# Mutational analysis of a nanobody designed against a glutaredoxin

Target, glutaredoxin from Paeniglutamicibacter gangotriensis: MQSPKEITLLVRPGCHLCSAAKKTVDEVTNRLGLTWESVDIDHDPGLLAQHSDEVPVLLVDGKVRDFWVIDPERLETLLTS

Starting nanobody (VHH): QVQLQESGGGLVEAGGSLRLSCLGSGLGSYLEQMGWFRQAPGKEREFVASIRWDRPYINYADSVKGRFTISRDNAKNTVYLQMSSLKPEDTAVYYCAGFDDDDDMVWGQGTQVTVSS

Predicted structure:
């Protein structure tokens, strides 16, 4: 049995792009029967230091795979391959 | 590693136009998504526009929609930002940035755009 993919979106309060990115991730993952989580990096000094200027950041299985505007077609391809 | 270099900034009167260029260089690589960000004094860096490599998936911030056009010349590995109807509020350092699957995000050094009233 294959483990579910780990899907994480790094976000910050006041991030104009983060709301749209959450909607895209939620729409694609719901269509595929997958779950995902968002992480507010303001509460993680290491993530904040790495990613504060580039949120939202999409991680799949711990790897950065997209950022800013999430392409739903690309995301579906990432999650189904 | 891909490197990005912006050019085309300068001083322009309100209502004027500028075209920014972002040249990518590196070992045959192209960036999956490229975009422009800007940072005005005392403000956080904000998204301006983005474009994908392999399809016309283009996005604009609401504040520039209808005035700015992002485009890409894949043969030259260059992304452009055509700015028109410029306003003093557009004054900022403009940064080019990009990402591919195998690398972290890459930023250029920035180019100053100043719009006088």
């Amino acid at each position: 049995m294959q483990s579910p993919k780990e899907i994480t979106l790094l976000v910050r309060p006041g991030c104009h792009l983060c709301s749209a990115a959450k909607k895209t991730v939620d729409e694609v993952t719901n269509r595929l029967g997958l779950t995902w989580e968002s992480v507010d990096i303001d509460h993680d000094p290491g993530l904040l230091a790495q990613h504060s200027d580039e949120v939202p950041v999409l991680l799949v299985d711990g790897k950065v795979r997209d950022f800013w505007v999430i392409d739903p077609e690309r995301l579906e391809t990432l999650l189904t391959s | 590693q891909v490197q990005l270099q912006e050019s085309g900034g300068g001083l322009v009167e309100a209502g004027g136009s500028l075209r920014l260029s972002c040249l990518g260089s590196g070992l045959g690589s192209y960036l999956e998504q490229m975009g422009w960000f800007r940072q005005a004094p005392g403000k956080e860096r904000e998204f301006v526009a983005s474009i994908r490599w392999d399809r016309p998936y283009i996005n604009y911030a609401d504040s520039v929609k209808g005035r700015f056009t992002i485009s890409r010349d894949n043969a030259k590995n260059t992304v452009y930002l055509q700015m028109s109807s410029l306003k003093p509020e557009d004054t900022a350092v403009y940064y080019c940035a990009g990402f591919d699957d195998d690398d972290d995000m890459v930023w250029g050094q920035g180019t100053q755009v100043t719009v006088s009233s």

The site centres on target residues 64–74. A strand carrying Val64, Arg65, Asp66 and Phe67 leads into a loop with Trp68, Val69 and Asp71, then a helix with Glu73 and Arg74. His16, Leu17 and residues 50–54 also border the binder.

Initially, binder Phe37, Ala97 and Met105 pack against target Trp68, and binder Phe47 against target Leu17 and Val69. The binder's CDR loops add hydrogen bonds and salt bridges. Numbering is sequential along each chain, not an antibody scheme.

All structures and effects come from comparing computed interfaces, not from measurement. Each trial mutates the incumbent, the best binder so far.

## Trial 1: Arg55→Lys, Tyr57→Arg, Ala97→Trp

These mutations give a large predicted loss. Originally, CDR2 Arg55 pairs with target Asp71 and Glu73, and Tyr57 packs against target Asp71 and Pro72. The variant has no reliable pose, though tryptophan at CDR3 position 97 may crowd target Trp68.

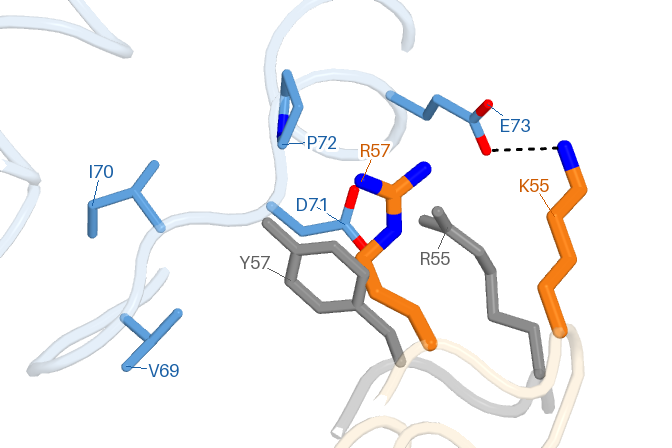
Tyr57→Arg and Arg55→Lys near target Asp71, Pro72 and Glu73, with old side chains gray, new ones orange and target residues blue. The close-ups each come from a single predicted structure, whose polar contacts are dashed; the text follows the consensus of the predictions, so the two can differ.

## Trial 2: Met34→Val, Phe99→Pro, Asp101→Asn

Predicted affinity is essentially unchanged, and the incumbent stays. In CDR3, Pro99 keeps target Phe67 but loses Val64 and Arg65, while neutral Asn101 gives up salt bridges to target Arg65 and Arg74. Position 34 remains marginal. New packing by binder Asp103 and Trp107 may compensate.

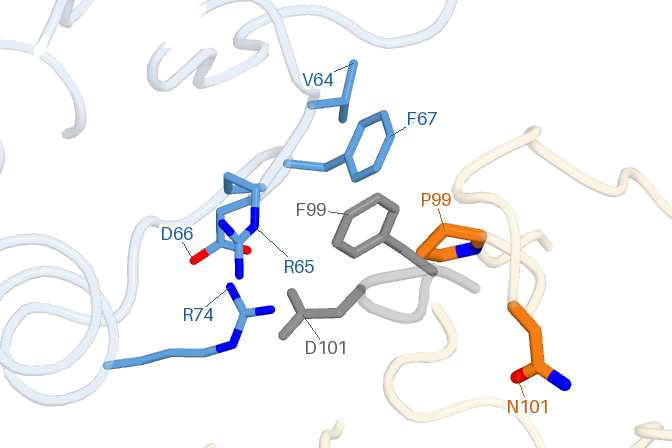
Phe99→Pro and Asp101→Asn beside target Val64, Arg65, Phe67 and Arg74.

## Trial 3: Glu32→Asp, Gly35→Ala, Phe99→Gln

This set is predicted to be neutral and is not retained. In CDR1, Asp32 preserves the salt bridge to target Arg74, and Ala35's added methyl packs against target Trp68. Gln99 still meets target Phe67 and hydrogen-bonds to the Arg65 backbone, so position 99 apparently need not be aromatic.

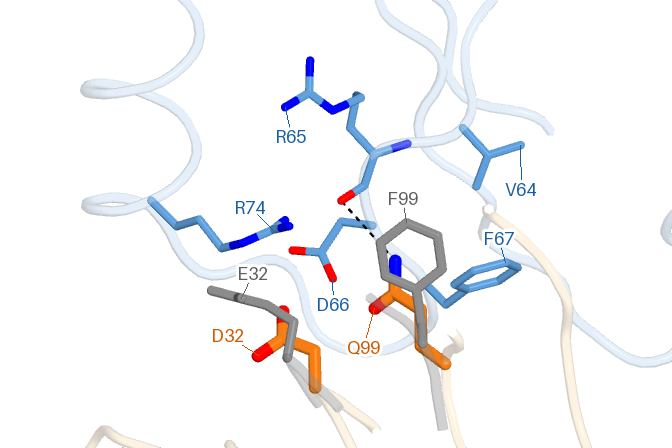
Phe99→Gln and Glu32→Asp with target residues 64–67 and Arg74.

## Trial 4: Gln33→Arg, Asp101→Glu

The pair is predicted to weaken binding. CDR1 Gln33 hydrogen-bonds to target Asp66 and the Phe67 backbone, and packs against Trp68. Arginine may fit poorly there, but the variant's placement is too uncertain to separate this from lengthening Asp101.

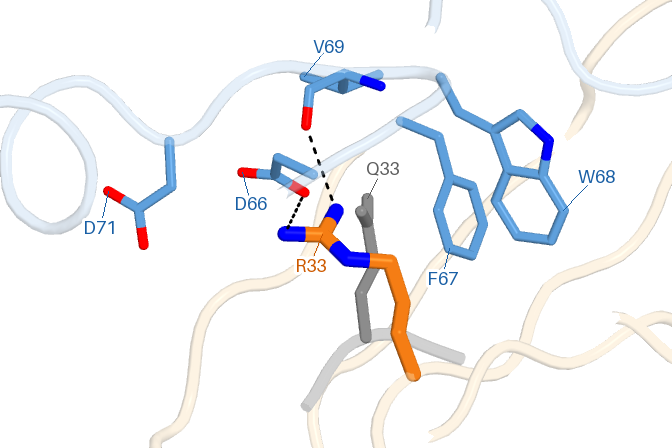
Gln33→Arg beside target Asp66, Phe67 and Trp68.

## Trial 5: Glu32→Asp, Asn59→Met

Predicted affinity holds level, leaving the incumbent in place. The shorter Asp32 again keeps its salt bridge to target Arg74, although it loses the packing. CDR2 Met59 rests against target Val69, as asparagine does.

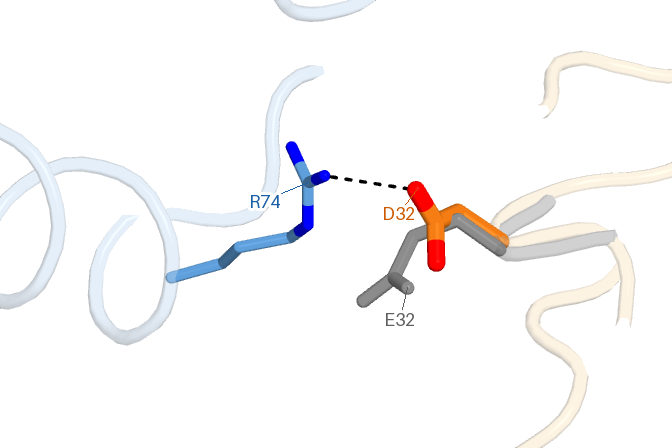
Glu32→Asp beside target Arg74.

## Trial 6: Ser50→Ala, Gly98→Arg, Asp101→Tyr

The result is a predicted loss. Binder Ser50 and Gly98 only graze target Trp68 and its neighbours, and no dependable pose emerges for the variant. Tyr101 removes an acid that pairs with two target arginines, but trial 2 tolerates that, making the bulk at 98 or 101 a likelier cause.

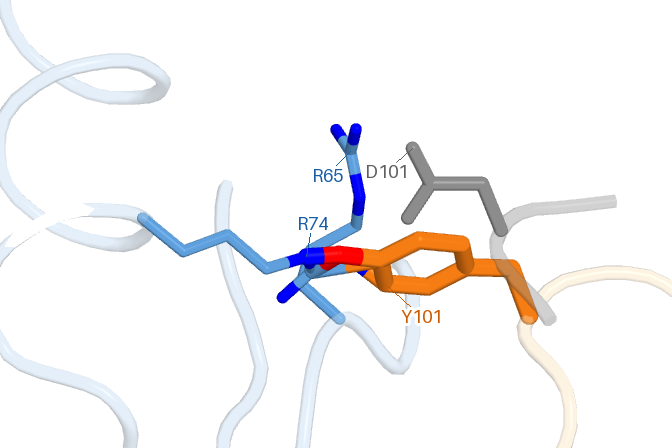
Asp101→Tyr near target Arg65 and Arg74.

## Trial 7: Ser50→Glu, Tyr57→Ser

Predicted affinity decreases with these CDR2 mutations. Serine removes the ring that covers target Asp71 and Pro72, and glutamate puts a charge near hydrophobic target Trp68 and Val69. Either could be costly; the new pose is unresolved.

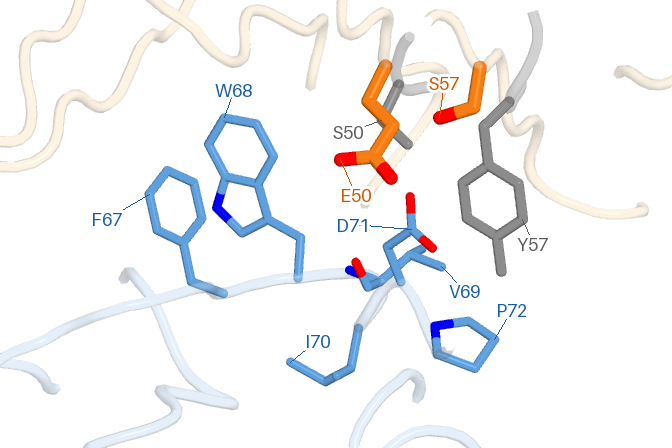
Tyr57→Ser and Ser50→Glu along target residues 67–72.

## Trial 8: Gln33→Lys, Arg52→Tyr, Phe99→Met

Together these produce a large predicted gain and become the incumbent. Lys33 turns the hydrogen bond with target Asp66 into a salt bridge and bonds to the backbones of both Phe67 and Val69. CDR2 Arg52 pairs with target Asp66 but lies near the like-charged Arg74; Tyr52 instead hydrogen-bonds to Asp66 and packs against Arg74. Met99 contacts target Glu54, Val64 and Phe67.

The pose shifts, bringing binder Tyr57 onto target Arg74 and detaching binder Arg55. Better charge placement plausibly explains the gain, although no mutation is isolated.

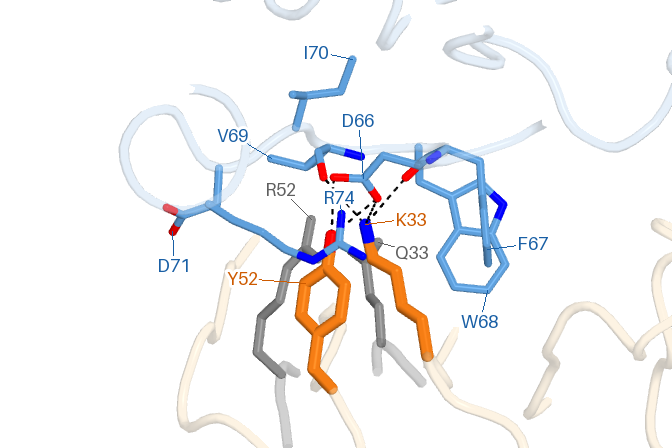
Gln33→Lys and Arg52→Tyr around target Asp66, Phe67, Val69 and Arg74.

## Trial 9: Gly35→Ile, Tyr52→Glu, Tyr57→Asp

Predicted affinity decreases sharply. The two tyrosines lie against target Asp66, Asp71, Glu73 and Arg74, a mostly acidic surface that may repel their replacements. Ile35 also adds bulk beside target Trp68. Without a credible pose, both explanations remain tentative.

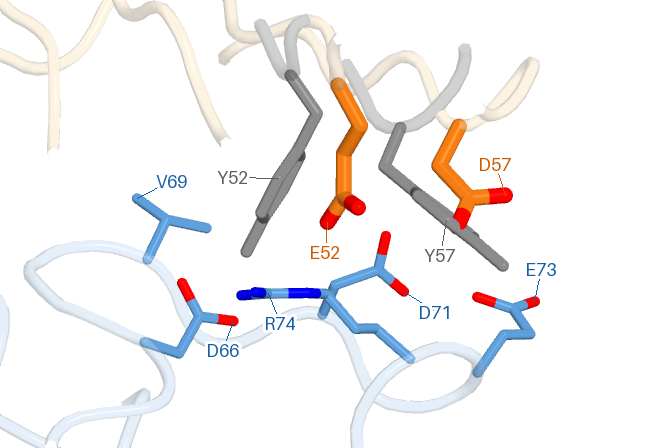
Tyr52→Glu and Tyr57→Asp near target Asp66, Asp71, Glu73 and Arg74.

## Trial 10: Leu31→Ile, Arg55→Asp, Asp103→Leu

These mutations are predicted to strengthen binding and are carried forward. Leu31 and Arg55 have no stable contacts in the incumbent, whereas Ile31 packs against target Val64 and the charge-reversed Asp55 pairs with target Arg74. CDR3 Leu103 keeps target Val64, adds His51 and bonds to Gln50 through its own backbone. Binder Glu32 also gains target Arg65 and Phe67, so the benefit may be shared widely.

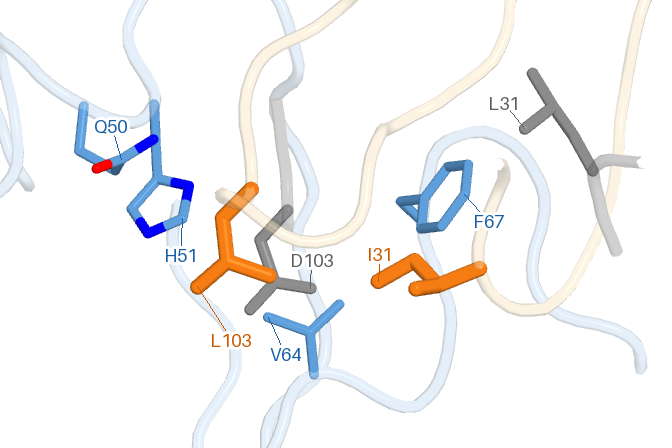
Asp103→Leu and Leu31→Ile near target Gln50, His51 and Val64.

## Trial 11: Tyr30→Ile, Leu103→Glu

A predicted gain follows, and this variant becomes the incumbent. CDR1 position 30 has no persistent target contact before or after, and Glu103 reproduces leucine's contacts with target Gln50, His51 and Val64. The contacts do not explain the improvement.

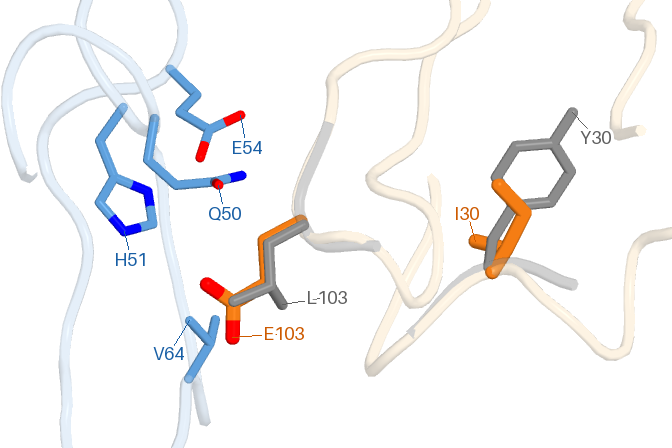
Leu103→Glu and Tyr30→Ile, with target Gln50, His51, Glu54 and Val64.

## Trial 12: Ile31→Leu, Lys33→Arg

The pair causes a large predicted loss. Leu31 still meets target Val64, and Arg33 retains lysine's contacts with target residues 66–69. Elsewhere, binder Tyr52 loses target Asp71 and binder Glu44 loses target His16. The broader guanidinium group may disturb the overall fit, consistent with trial 4, but arginine is never tested alone.

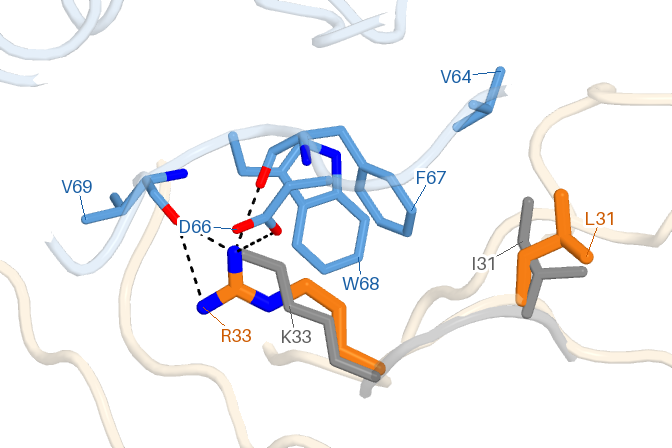
Lys33→Arg and Ile31→Leu against target Val64, Asp66, Phe67, Trp68 and Val69.

## Trial 13: Asp55→Lys, Tyr57→Asp

Predicted affinity decreases. Lys55 gives up the salt bridge to target Arg74 and only brushes Thr77. Asp57 loses tyrosine's packing on target Glu73 and Arg74 and sits near the acidic Asp71 and Glu73. A new salt bridge from binder Asp54 to target Arg74 apparently does not offset these mismatches.

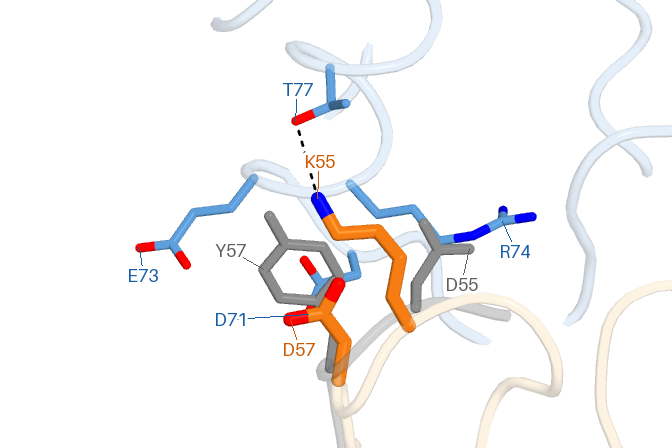
Tyr57→Asp and Asp55→Lys near target Asp71, Glu73, Arg74 and Thr77.

## Trial 14: Tyr52→Asn, Ala97→Leu, Met105→Arg

This combination is predicted to weaken binding greatly. Asn52 lacks the ring that spans target Asp66, Asp71 and Arg74. Leu97 and Arg105 replace two CDR3 residues that pack against target Trp68, possibly adding unwelcome bulk and charge. The variant's own contacts cannot be reliably modelled.

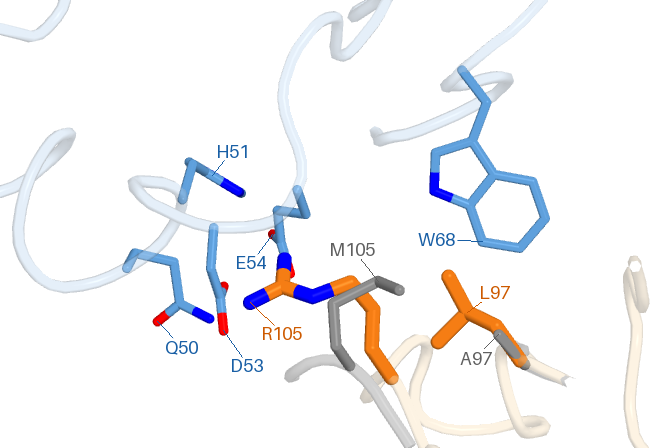
Met105→Arg and Ala97→Leu near target Asp53, Glu54 and Trp68, with the variant laid onto the incumbent's pose.

## Trial 15: Tyr52→Phe, Ala97→Pro, Gly98→Asn

The predicted loss is large. Lacking the hydroxyl, Phe52 keeps only its packing on target Arg74 and loses the hydrogen bonds to Asp66 and the Asp71 backbone. Pro97 still meets target Trp68, while Asn98 makes no lasting contact. The hydroxyl probably matters, though both CDR3 mutations could also distort their loop.

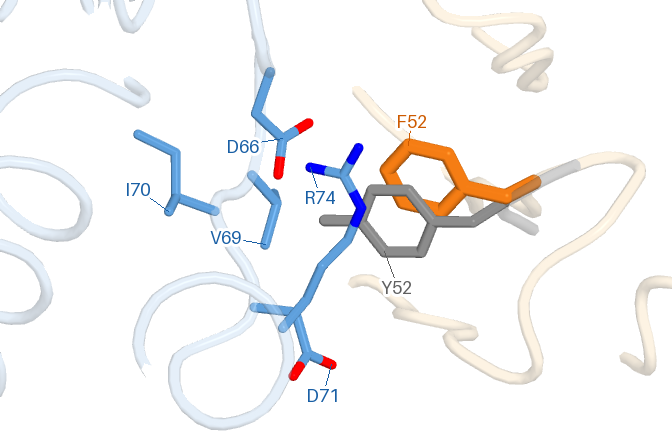
Tyr52→Phe beside target Asp66, Asp71 and Arg74.

## Trial 16: Glu32→Met, Gly35→Lys, Glu103→Lys

Predicted affinity decreases steeply. Methionine cannot form Glu32's salt bridges to target Arg65 and Arg74. Lys35 puts a long, charged chain beside target Trp68, and Lys103 reverses the charge near target His51. With no trustworthy pose, their contributions are unknown.

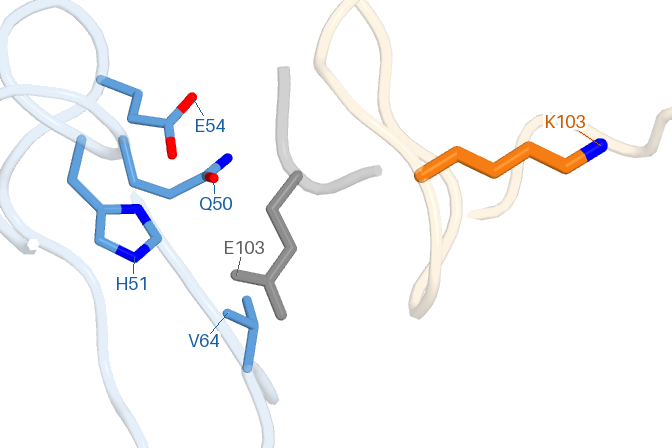
Glu103→Lys near target Gln50, His51 and Val64, with the variant laid onto the incumbent's pose.

## Trial 17: Gly98→Gln, Asp102→Trp

These CDR3 mutations are predicted to weaken binding substantially. Asp102 bonds to target Gln50 through its own backbone; Trp102 instead spreads over target residues 64–67 and Arg74. Binder Ile31 loses target Val64 and binder Glu32 loses target Arg65, suggesting that the tryptophan displaces useful contacts. Gln98 finds no stable partner and may restrict the loop.

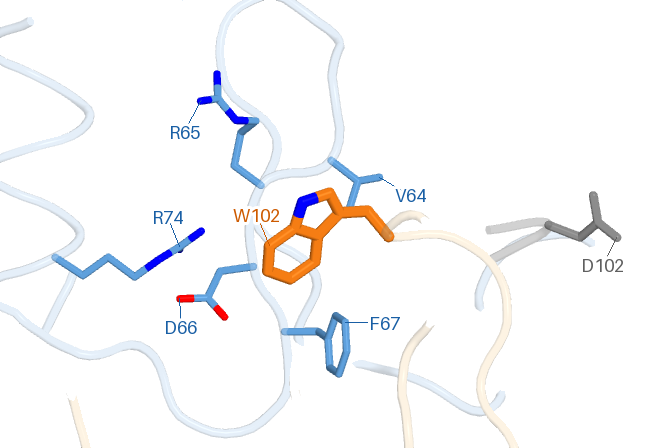
Asp102→Trp against target residues 64–67 and Arg74, with the old binder laid onto the new pose.

## Trial 18: Asn59→Tyr, Glu103→Asp

The outcome is a predicted loss. Tyr59 preserves asparagine's packing on target Val69 and Asp71 and its hydrogen bond to Asp71. Asp103 keeps target Val64 but loses His51 and Gln50, and binder Asp104 also loses Gln50. Since both leucine and glutamate make these contacts at 103, reach may matter more than charge.

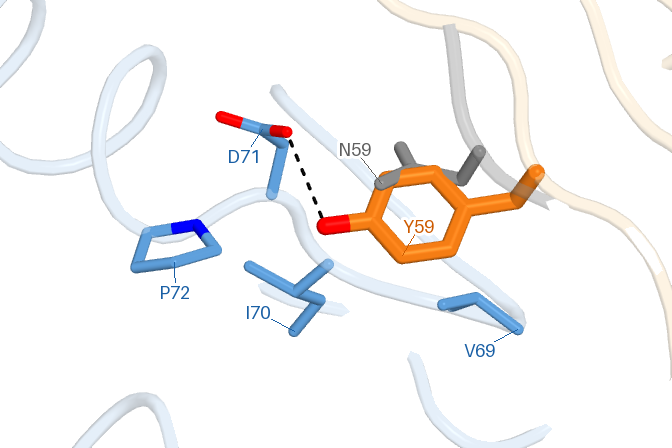
Asn59→Tyr beside target Val69 and Asp71.

## Trial 19: Ser50→Arg, Tyr52→Arg

A large predicted loss results, and the variant has no well-defined pose. Arg50 may crowd target Trp68, which serine only grazes. Arg52 removes the tyrosine ring and probably restores the repulsion with target Arg74.

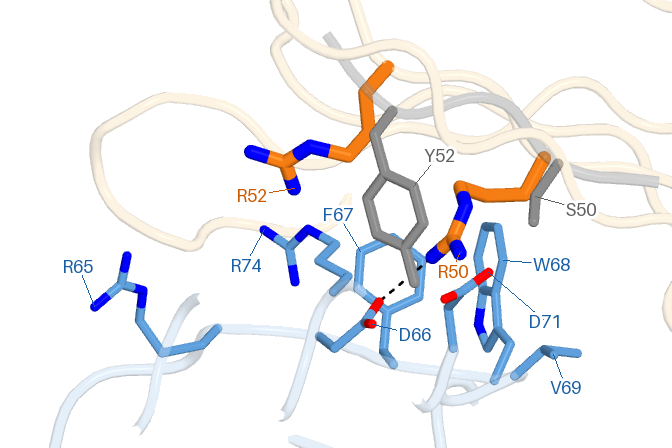
Tyr52→Arg and Ser50→Arg near target Asp66, Trp68, Asp71 and Arg74.

## Final design

The best design is the trial 11 variant: QVQLQESGGGLVEAGGSLRLSCLGSGLGSIIEKMGWFRQAPGKEREFVASIYWDDPYINYADSVKGRFTISRDNAKNTVYLQMSSLKPEDTAVYYCAGMDDDEDMVWGQGTQVTVSS

Relative to the start, it carries Tyr30→Ile, Leu31→Ile, Gln33→Lys, Arg52→Tyr, Arg55→Asp, Phe99→Met and Asp103→Glu. Its predicted gain is large and its interface is modelled with confidence, but actual binding is untested.

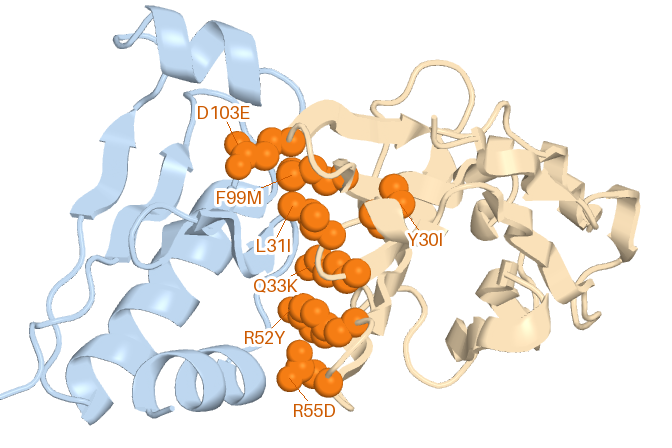
The final complex, with the target pale blue, the binder pale orange and side chains that differ from the start as orange spheres.

## What the predictions favor against this target

Because every trial combines mutations, these preferences are inferences. The predictions favor enclosing target Trp68 with binder Phe37, Phe47, Ala97 and Met105, while nearby binder positions stay small: glycine or alanine at 35, serine at 50 and glycine at 98.

On the charged surface, they favor binder Lys33 against target Asp66 and the adjacent backbone, with acids at binder 32 and 55 facing target Arg74, and Glu32 also reaching Arg65. Tyrosines at binder 52 and 57 suit the mixed charges of target Asp71 and Arg74, with Tyr52 also hydrogen-bonding to Asp66.

At the edge, they favor binder Ile31 on target Val64, Met99 on target Phe67, and glutamate or leucine at binder 103 to reach target His51 and hold CDR3 against Gln50.

Features to avoid are those accompanying predicted losses: arginine at binder 33, replacement of either tyrosine, acids facing target Asp71 and Glu73, lysine at binder 55, added bulk around target Trp68, and a large aromatic at binder 102 that competes with existing contacts.